# Side-chain substitutions in a minibinder for a KaiC-like protein

We start with a 63-residue helical minibinder, modelled against a KaiC-like domain-containing protein from a Euryarchaeota archaeon.

Target sequence: MDIDPRIGDVLKSLSINSSVQVRHGANNAFDIIGSVVRPLLLEFGLPGIYISASRAAIEVIDALMEEGIDPSPMHFIDLVSTSTIGGTDVSHTNISFIDSPVMLEAIMLRTMYFQRARPNEQMFVILDSVHALSIYNEPRLLAEYIHTFVNTFRRRNTLSILFTIPDQVAPEVLANMDLYCTELIDRGDLIIG

Starting binder: MSLEEIAEEYGFDEEEIEEIKELGRLFIRRQAAAGYRDLNPDDERSLFNLFIEQLQEVMEEAQ

Predicted structure:
């Protein structure tokens, strides 16, 4: 991982319930993951939820541990491993697997459940990624889901972070992210909407 | 088990119940878009029950 400390500096400046679009390229996803997760865990001391739609949760966990970042304050929602035959063996206490036609809604339900255990704590939620979800969802519906996502976590005192490769989502989805998210980080720069 | 019964059992407040209902409506709209624009009331009821089944599974797995 190539950690960009400017991303941590931007995150420090945000309000408690901000929603942040983080744009990245096809080849630097793990640099962005590390640059976001490291300050949240080590500098802010926040617990959080990582929604793993672009890659298996274990890949994120392994990469964080290899960087010396302890992921134990995080809970992972894995959307990838259940799409493979035999990938449903849940031996990890920090990973929930979703294999259901209610996938997008189950993400929200499991997040709400996890937050009920911590009713007075600030948390973060990371959606990795909007472009991964666009594979399975019509642009208009994905945009509506993102609006629901952002509004829900704003009401729940939660910092929301949504990863996007702009070239891999429909223009309608990107326009709605620009409308609904309160902040934009593009290559480590804060751009306020 | 109905949403009302789950809400009573697990202590959901009114704001939480409304959030869950919003998710249920979103699920139904997504299924309509994926297959058919116009769902009859029986289809919508079946989809809502599937959504409630998922909620119940999430709550039961909680420990």
């Amino acid at each position: 991982m190539d950690i960009d400390p400017r991303i941590g500096d931007v995150l420090k400046s945000l309000s408690i319930n901000s929603s942040v679009q983080v744009r990245h390229g096809a080849n630097n996803a793990f640099d962005i993951i590390g640059s976001v997760v490291r300050p949240l865990l080590l500098e802010f001391g926040l617990p959080g939820i990582y929604i793993s739609a672009s890659r298996a949760a274990i890949e994120v966990i392994d990469a964080l541990m290899e960087e010396g970042i302890d992921p134990s304050p995080m809970h992972f929602i894995d959307l990838v491993s259940t799409s493979t035959i035999g990938g449903t063996d849940v031996s990890h206490t920090n990973i929930s697997f979703i294999d259901s036609p209610v996938m997008l809604e189950a993400i929200m339900l499991r997040t709400m459940y996890f937050q009920r255990a911590r009713p007075n704590e600030q948390m973060f939620v990371i959606l990795d990624s909007v472009h991964a979800l666009s594979i399975y969802n019509e642009p208009r519906l994905l945009a509506e889901y993102i609006h629901t996502f952002v509004n829900t976590f704003r009401r729940r005192n939660t910092l929301s972070i949504l990863f996007t490769i702009p070239d891999q989502v429909a223009p309608e989805v990107l326009a709605n992210m620009d409308l609904y998210c309160t902040e934009l980080i593009d290559r480590g720069d804060l751009i306020i909407g | 088990m109905s949403l009302e019964e789950i809400a009573e059992e697990y202590g959901f407040d009114e704001e939480e119940i409304e959030e869950i209902k919003e998710l249920g409506r979103l699920f139904i709209r997504r299924q309509a878009a994926a297959g058919y624009r116009d769902l009859n009331p029986d289809d919508e009821r079946s989809l809502f029950n599937l959504f409630i089944e998922q909620l119940q599974e999430v709550m039961e797995e909680a420990q």

The binder presents mainly its second and third helices. Its I20, L23, F51, L55, V58 and M59 cover a largely hydrophobic strip of the target that includes M108, L109, M112 and Y113. Around that strip, binder glutamates pair with target R110, R116, R155 and R156, while binder R29 and R30 pair with target E144 and E105. Any residue number above 63 belongs to the target.

All the structures and binding verdicts here are computed, and none has been checked by experiment. We compare each mutant with its parent, the leading design at that point.

## L to Y at position 55

L55, on the third helix, rests against target L109. With tyrosine there, the mutant is a poorer predicted binder. Y55 still meets L109 and E19 gains M112, but I20 loses M112 and Q54 loses its hydrogen bond to S100. The larger ring may unsettle its neighbours. We keep the parent.

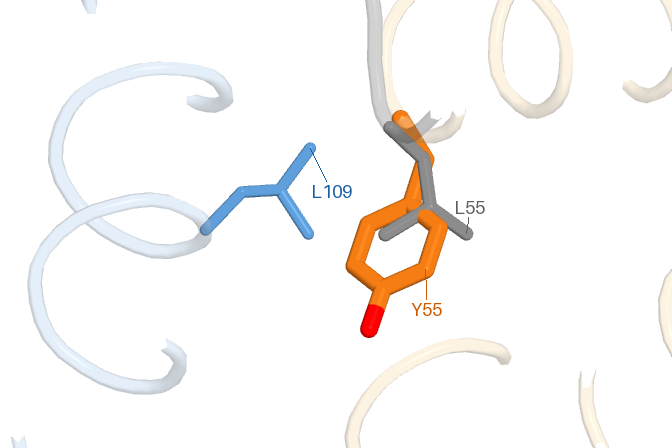
L to Y at position 55 beside target L109, with the old side chain gray, the new one orange and target residues blue. These views use one predicted model apiece and draw its polar contacts as dashes; some don't hold up in repeat predictions, and the text doesn't count them.

## R to K at position 30

R30, on the second helix, touches target L104 and L141, forms a salt bridge with E105 and hydrogen-bonds to N137. Lysine is predicted to impair binding. It retains only L141, and nearby A33 loses that residue. The charge is unchanged, so arginine's reach and its broad guanidinium group probably matter. Arginine stays.

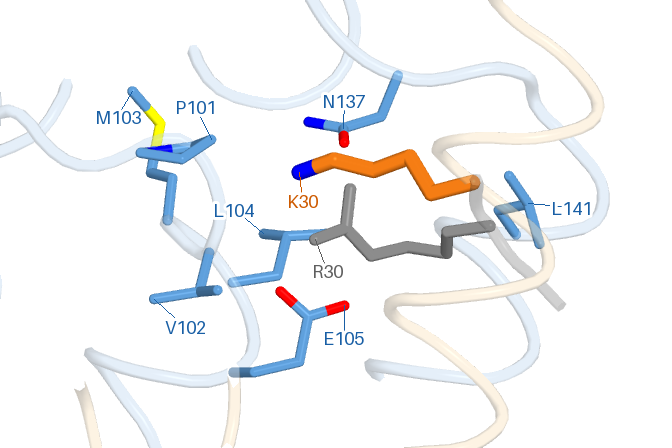
R to K at position 30, with target L104, E105, N137 and L141.

## M to F at position 59

M59, near the end of the third helix, lies against target Y113. The phenylalanine mutant is expected to be a stronger binder. F59 keeps Y113 and adds M112 and R116, while E19 also picks up M112. A broad, rigid ring seems to fill this corner more fully than a slender methionine. This mutant becomes the parent.

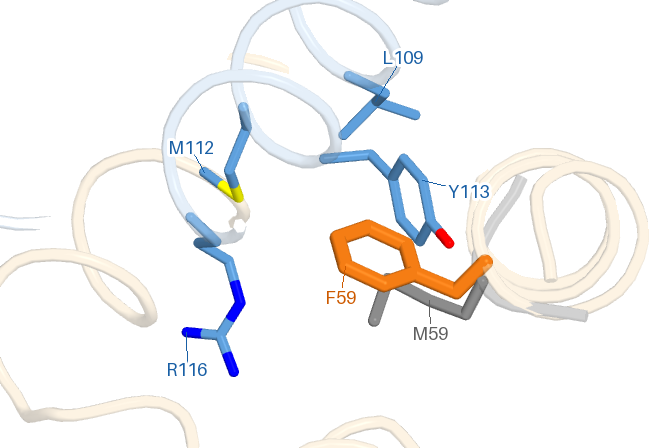
M to F at position 59, with target L109, M112, Y113 and R116.

## A to L at position 62

A62, in the binder's tail, touches target Y113 and hydrogen-bonds to it through the backbone. Leucine is expected to hurt. It preserves both interactions and even reaches F114, although E19 loses M112. The contacts give no clear explanation, and the substitution is dropped.

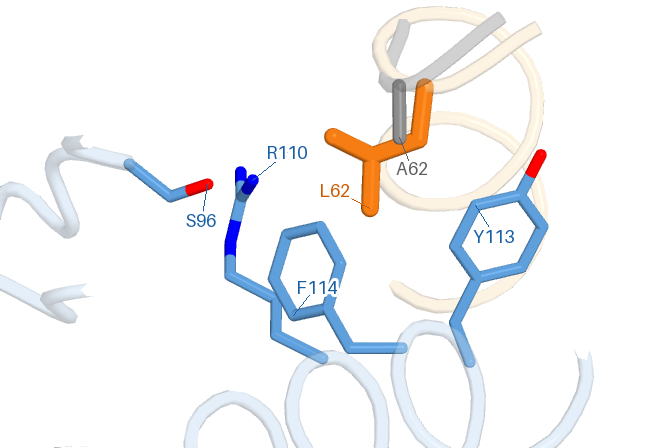
A to L at position 62, with target R110, Y113 and F114.

## R to K at position 30, with F59 present

In this parent, R30 meets target L104, E105, N137 and L141, and also hydrogen-bonds to the backbone of V102. Lysine gives a much poorer predicted binder. K30 holds on to V102, N137 and L141, but loses L104 and the salt bridge with E105. Apparently it cannot serve all of arginine's partners at once, so we leave it behind.

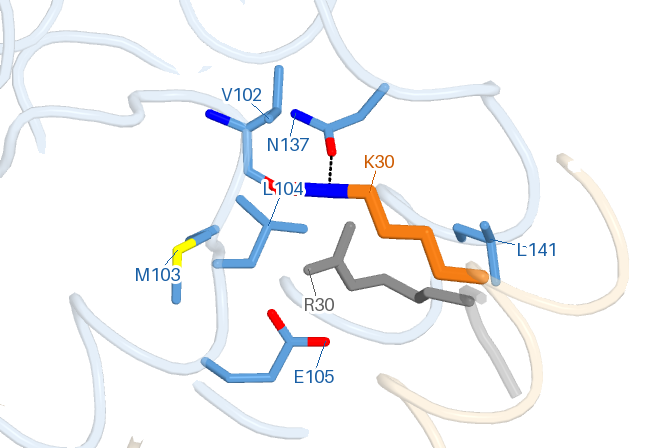
R to K at position 30, with target V102, L104, E105, N137 and L141.

## E to M at position 19

E19, on the second helix, leans on target M112 and T152 and forms a salt bridge with R156. Methionine is predicted to impair binding. It keeps M112 and T152, but an uncharged side chain cannot make the salt bridge, which is the likely cost. Glutamate remains.

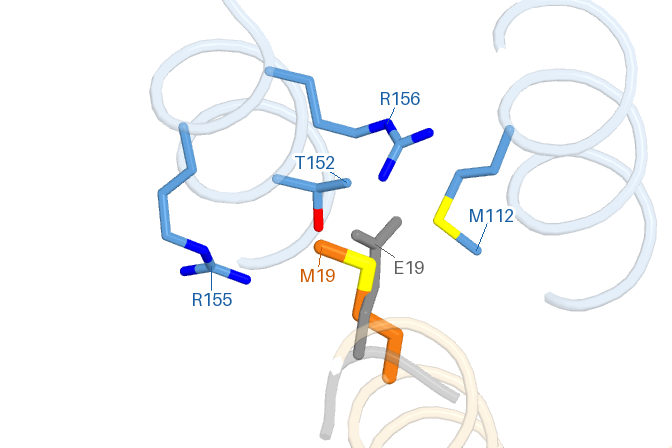
E to M at position 19, with target M112, T152, R155 and R156.

## E to N at position 16

E16, early in the second helix, lies along target R116 and pairs with its charge. We expect a weaker binder with asparagine. N16 hydrogen-bonds to R156 instead, and F59 also loses R116. Y10 and F12 gain Y113, but these shifts seem not to repay the lost salt bridge. The parent stands.

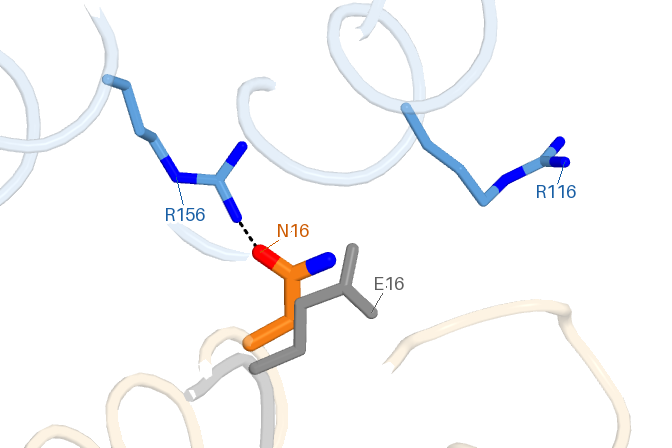
E to N at position 16, with target R116 and R156.

## R to Q at position 30

We return to R30, with its polar links to target V102, E105 and N137 and its contact with L104 and L141. Glutamine makes a poorer predicted binder. Q30 touches V102 and L141 and finds a hydrogen bond to Y145, but gives up L104 and the original polar links. A neutral amide probably cannot replace the pairing with E105, and we retain arginine.

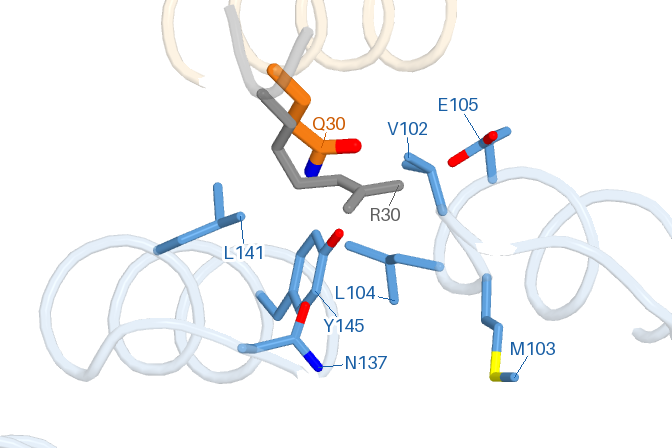
R to Q at position 30, with target V102, E105, N137, L141 and Y145.

## V to I at position 58

V58, on the third helix, sits against target L109 and R110. Isoleucine is predicted to improve binding. I58 keeps both partners and extends to Y113, although L23 loses L109. One extra carbon plausibly fills spare room while preserving valine's branched shape. The new parent carries both I58 and F59.

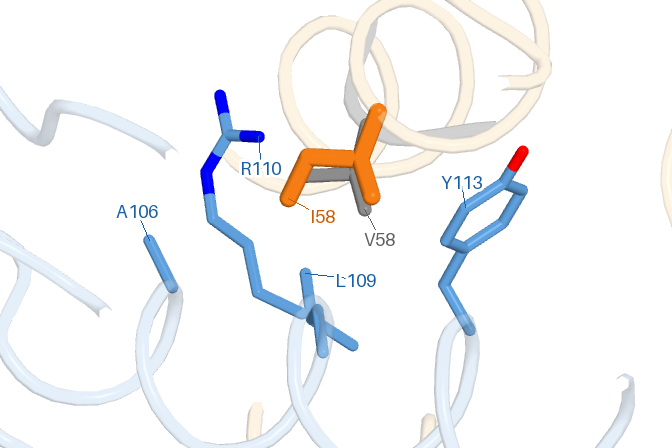
V to I at position 58, with target L109, R110 and Y113.

## L to F at position 26

L26, in the middle of the second helix, nestles among target E105, E144, Y145 and T148. Phenylalanine is expected to hurt. The ring gains L104 and L141 and leaves T148, while R30 loses L104 and its hydrogen bond to N137. F26 may be intruding on the arginine's space, and it is not adopted.

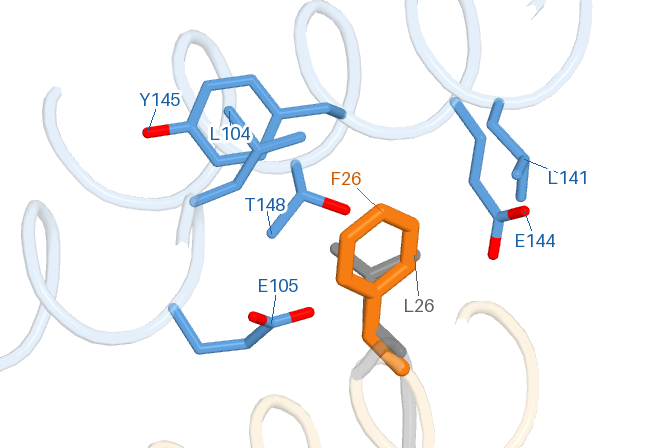
L to F at position 26, with target L104, E105, L141, E144, Y145 and T148.

## Y to L at position 10

Y10, on the first helix, hydrogen-bonds to target R116 through its backbone. The leucine mutant is expected to be a weaker binder. L10 touches Y113, G11 takes over the backbone bond, and F12 gains M112 and Y113. However, E19 loses M112 and E22 loses its salt bridge with R155. The rearrangement seems to cost more than it brings, so tyrosine stays.

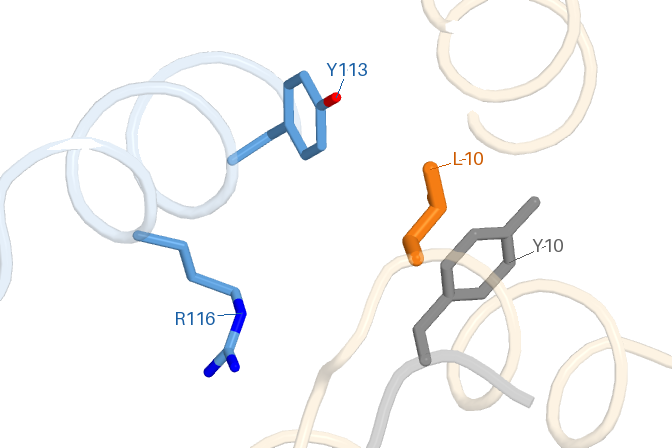
Y to L at position 10, with target Y113 and R116.

## L to E at position 50

L50, on the third helix, touches M103 in a target loop. Glutamate is predicted to impair binding. E50 finds no lasting partner on the target, probably because a carboxylate favours water over a nonpolar methionine. We keep leucine.

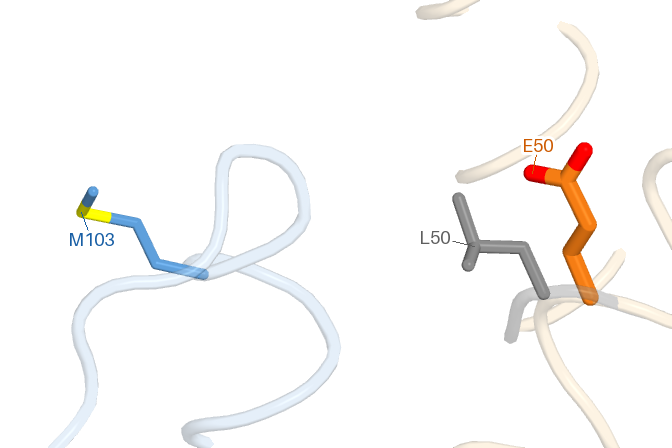
L to E at position 50, with target M103.

## F to W at position 12

F12, in the loop between the first two helices, lies against target R116. With tryptophan, we have a far poorer predicted binder. W12 still meets R116, but E16 no longer lies along that arginine, E19 loses M112 and L26 loses E105. Extra bulk may shift the second helix, though gains elsewhere leave the size of the drop hard to explain. The parent is unchanged.

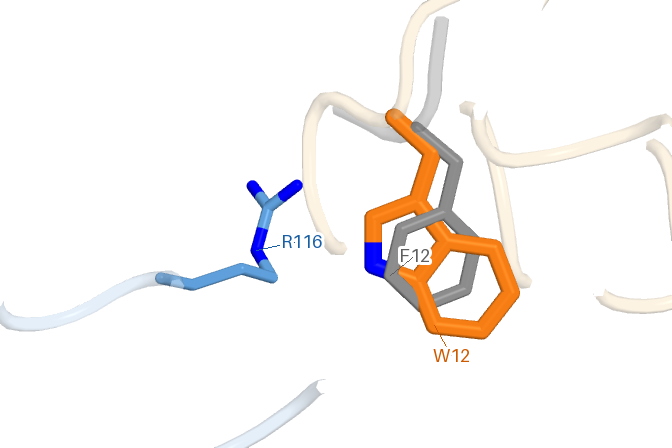
F to W at position 12, with target R116.

## F to I at position 12

The same phenylalanine, resting on target R116, now becomes isoleucine. This is expected to hurt badly. I12 only grazes R116, and again E16 and E19 lose their close fit against R116 and M112, though they gain salt bridges with R156 and R155, respectively. Taken with tryptophan, this suggests that the loop needs phenylalanine's particular size and shape, so F12 remains.

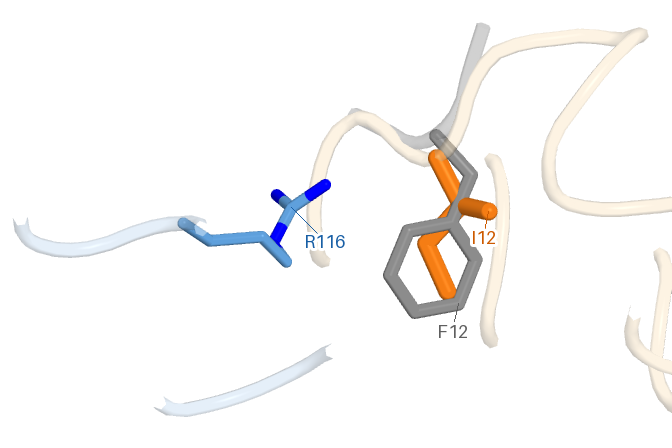
F to I at position 12, with target R116.

## I to Y at position 20

I20, on the second helix, contacts target M112. Tyrosine is predicted to impair binding severely. Y20 keeps M112 and adds L109, and nearby glutamates gain salt bridges with R155 and R156. Yet L26 loses E105 and T148, and E16 no longer lies along R116. The bulky ring may push the helix out of its seat. We stay with isoleucine.

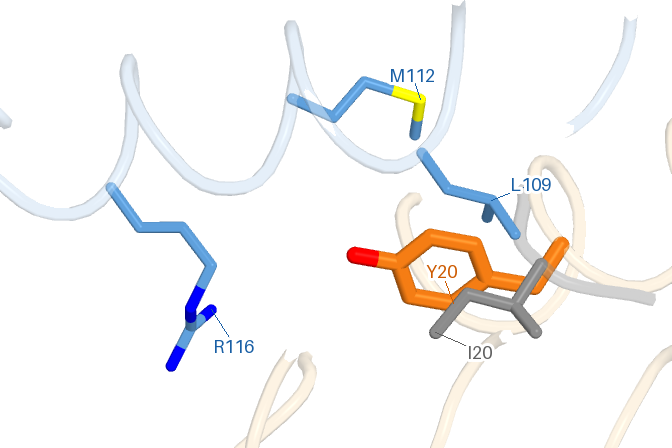
I to Y at position 20, with target L109, M112 and R116.

## F to D at position 51

F51, on the third helix, covers target E105 and L109. The aspartate mutant is expected to be a much weaker binder. It cannot be placed reliably on the target, so we have no new contacts to read. Removing a hydrophobic ring and putting negative charge near E105 could both contribute. The substitution is discarded.

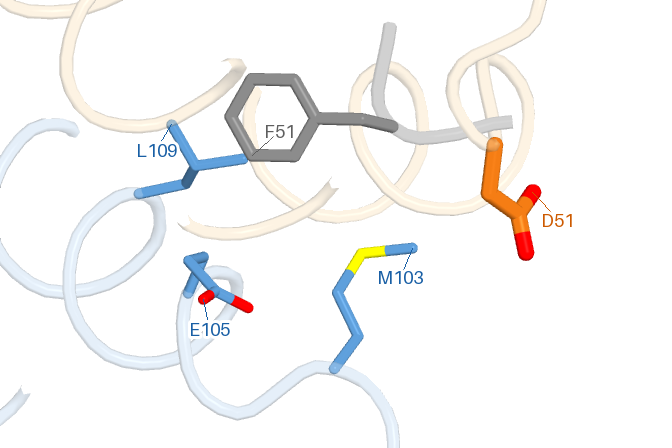
F to D at position 51, with the mutant laid onto the parent's pose beside target M103, E105 and L109.

## R to N at position 30

In the current parent, R30 still links target V102, L104, E105, N137 and L141. Asparagine yields a much poorer predicted binder. N30 merely brushes L104, E105 and L141, while L26 loses E144 and F27 loses M103. Short and neutral, it seems unable to span the site, and we do not carry it forward.

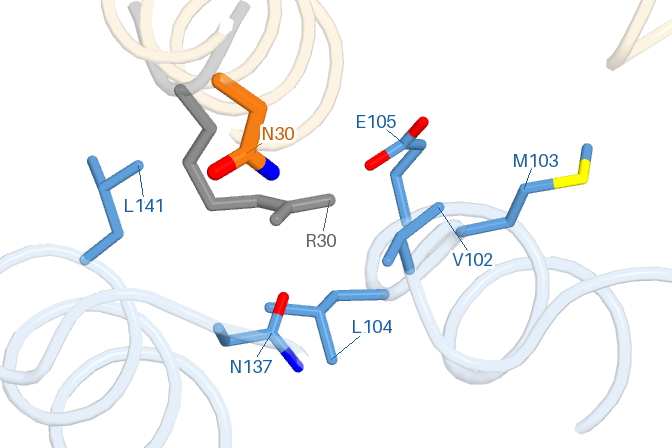
R to N at position 30, with target V102, L104, E105, N137 and L141.

## R to K at position 30, with I58 and F59 present

Here lysine replaces R30, with its salt bridge to target E105 and its surrounding contacts, in the doubly substituted parent. It is expected to hurt greatly. K30 makes only faint contact with the site, and farther away E22 loses its salt bridge with R155. In all three backgrounds lysine fails to pair with E105, suggesting that geometry matters as well as charge. The parent keeps arginine.

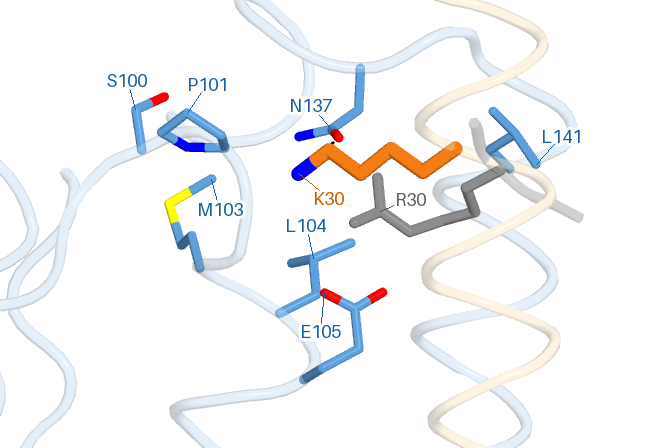
R to K at position 30, with target M103, L104, E105, N137 and L141.

## What this target wants

The best design combines M to F at position 59 with V to I at position 58. It is a far better predicted binder than the starting design, and its interface is modelled with confidence.

Final binder: MSLEEIAEEYGFDEEEIEEIKELGRLFIRRQAAAGYRDLNPDDERSLFNLFIEQLQEIFEEAQ

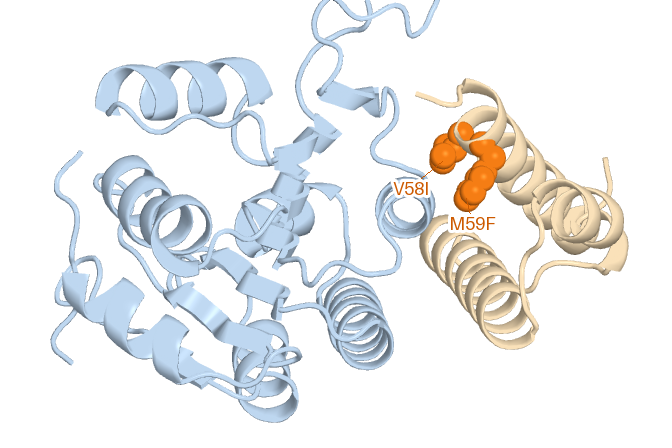
The final complex, with the target pale blue, the binder pale orange and the side chains that differ from the start as orange spheres.

The predictions favor hydrophobic coverage of target L109, M112 and Y113, with phenylalanine at binder position 59 and isoleucine at 58. They also favor keeping F51 over L109 and E105, L50 against M103, and F12 against R116. Positions 20, 26 and 55 do better with their aliphatic side chains than with the aromatic rings tried.

Among the polar contacts, the predictions favor arginine at position 30, where it pairs with target E105 and reaches V102 and N137. Lysine, glutamine and asparagine all fall short. Glutamates at positions 16 and 19 suit target R116 and R156.

The changes to avoid are acids at positions 50 and 51, the loss of these salt bridges, and added bulk that disturbs neighbouring contacts. As L62 and Y20 show, touching another target residue does not by itself make a better predicted binder.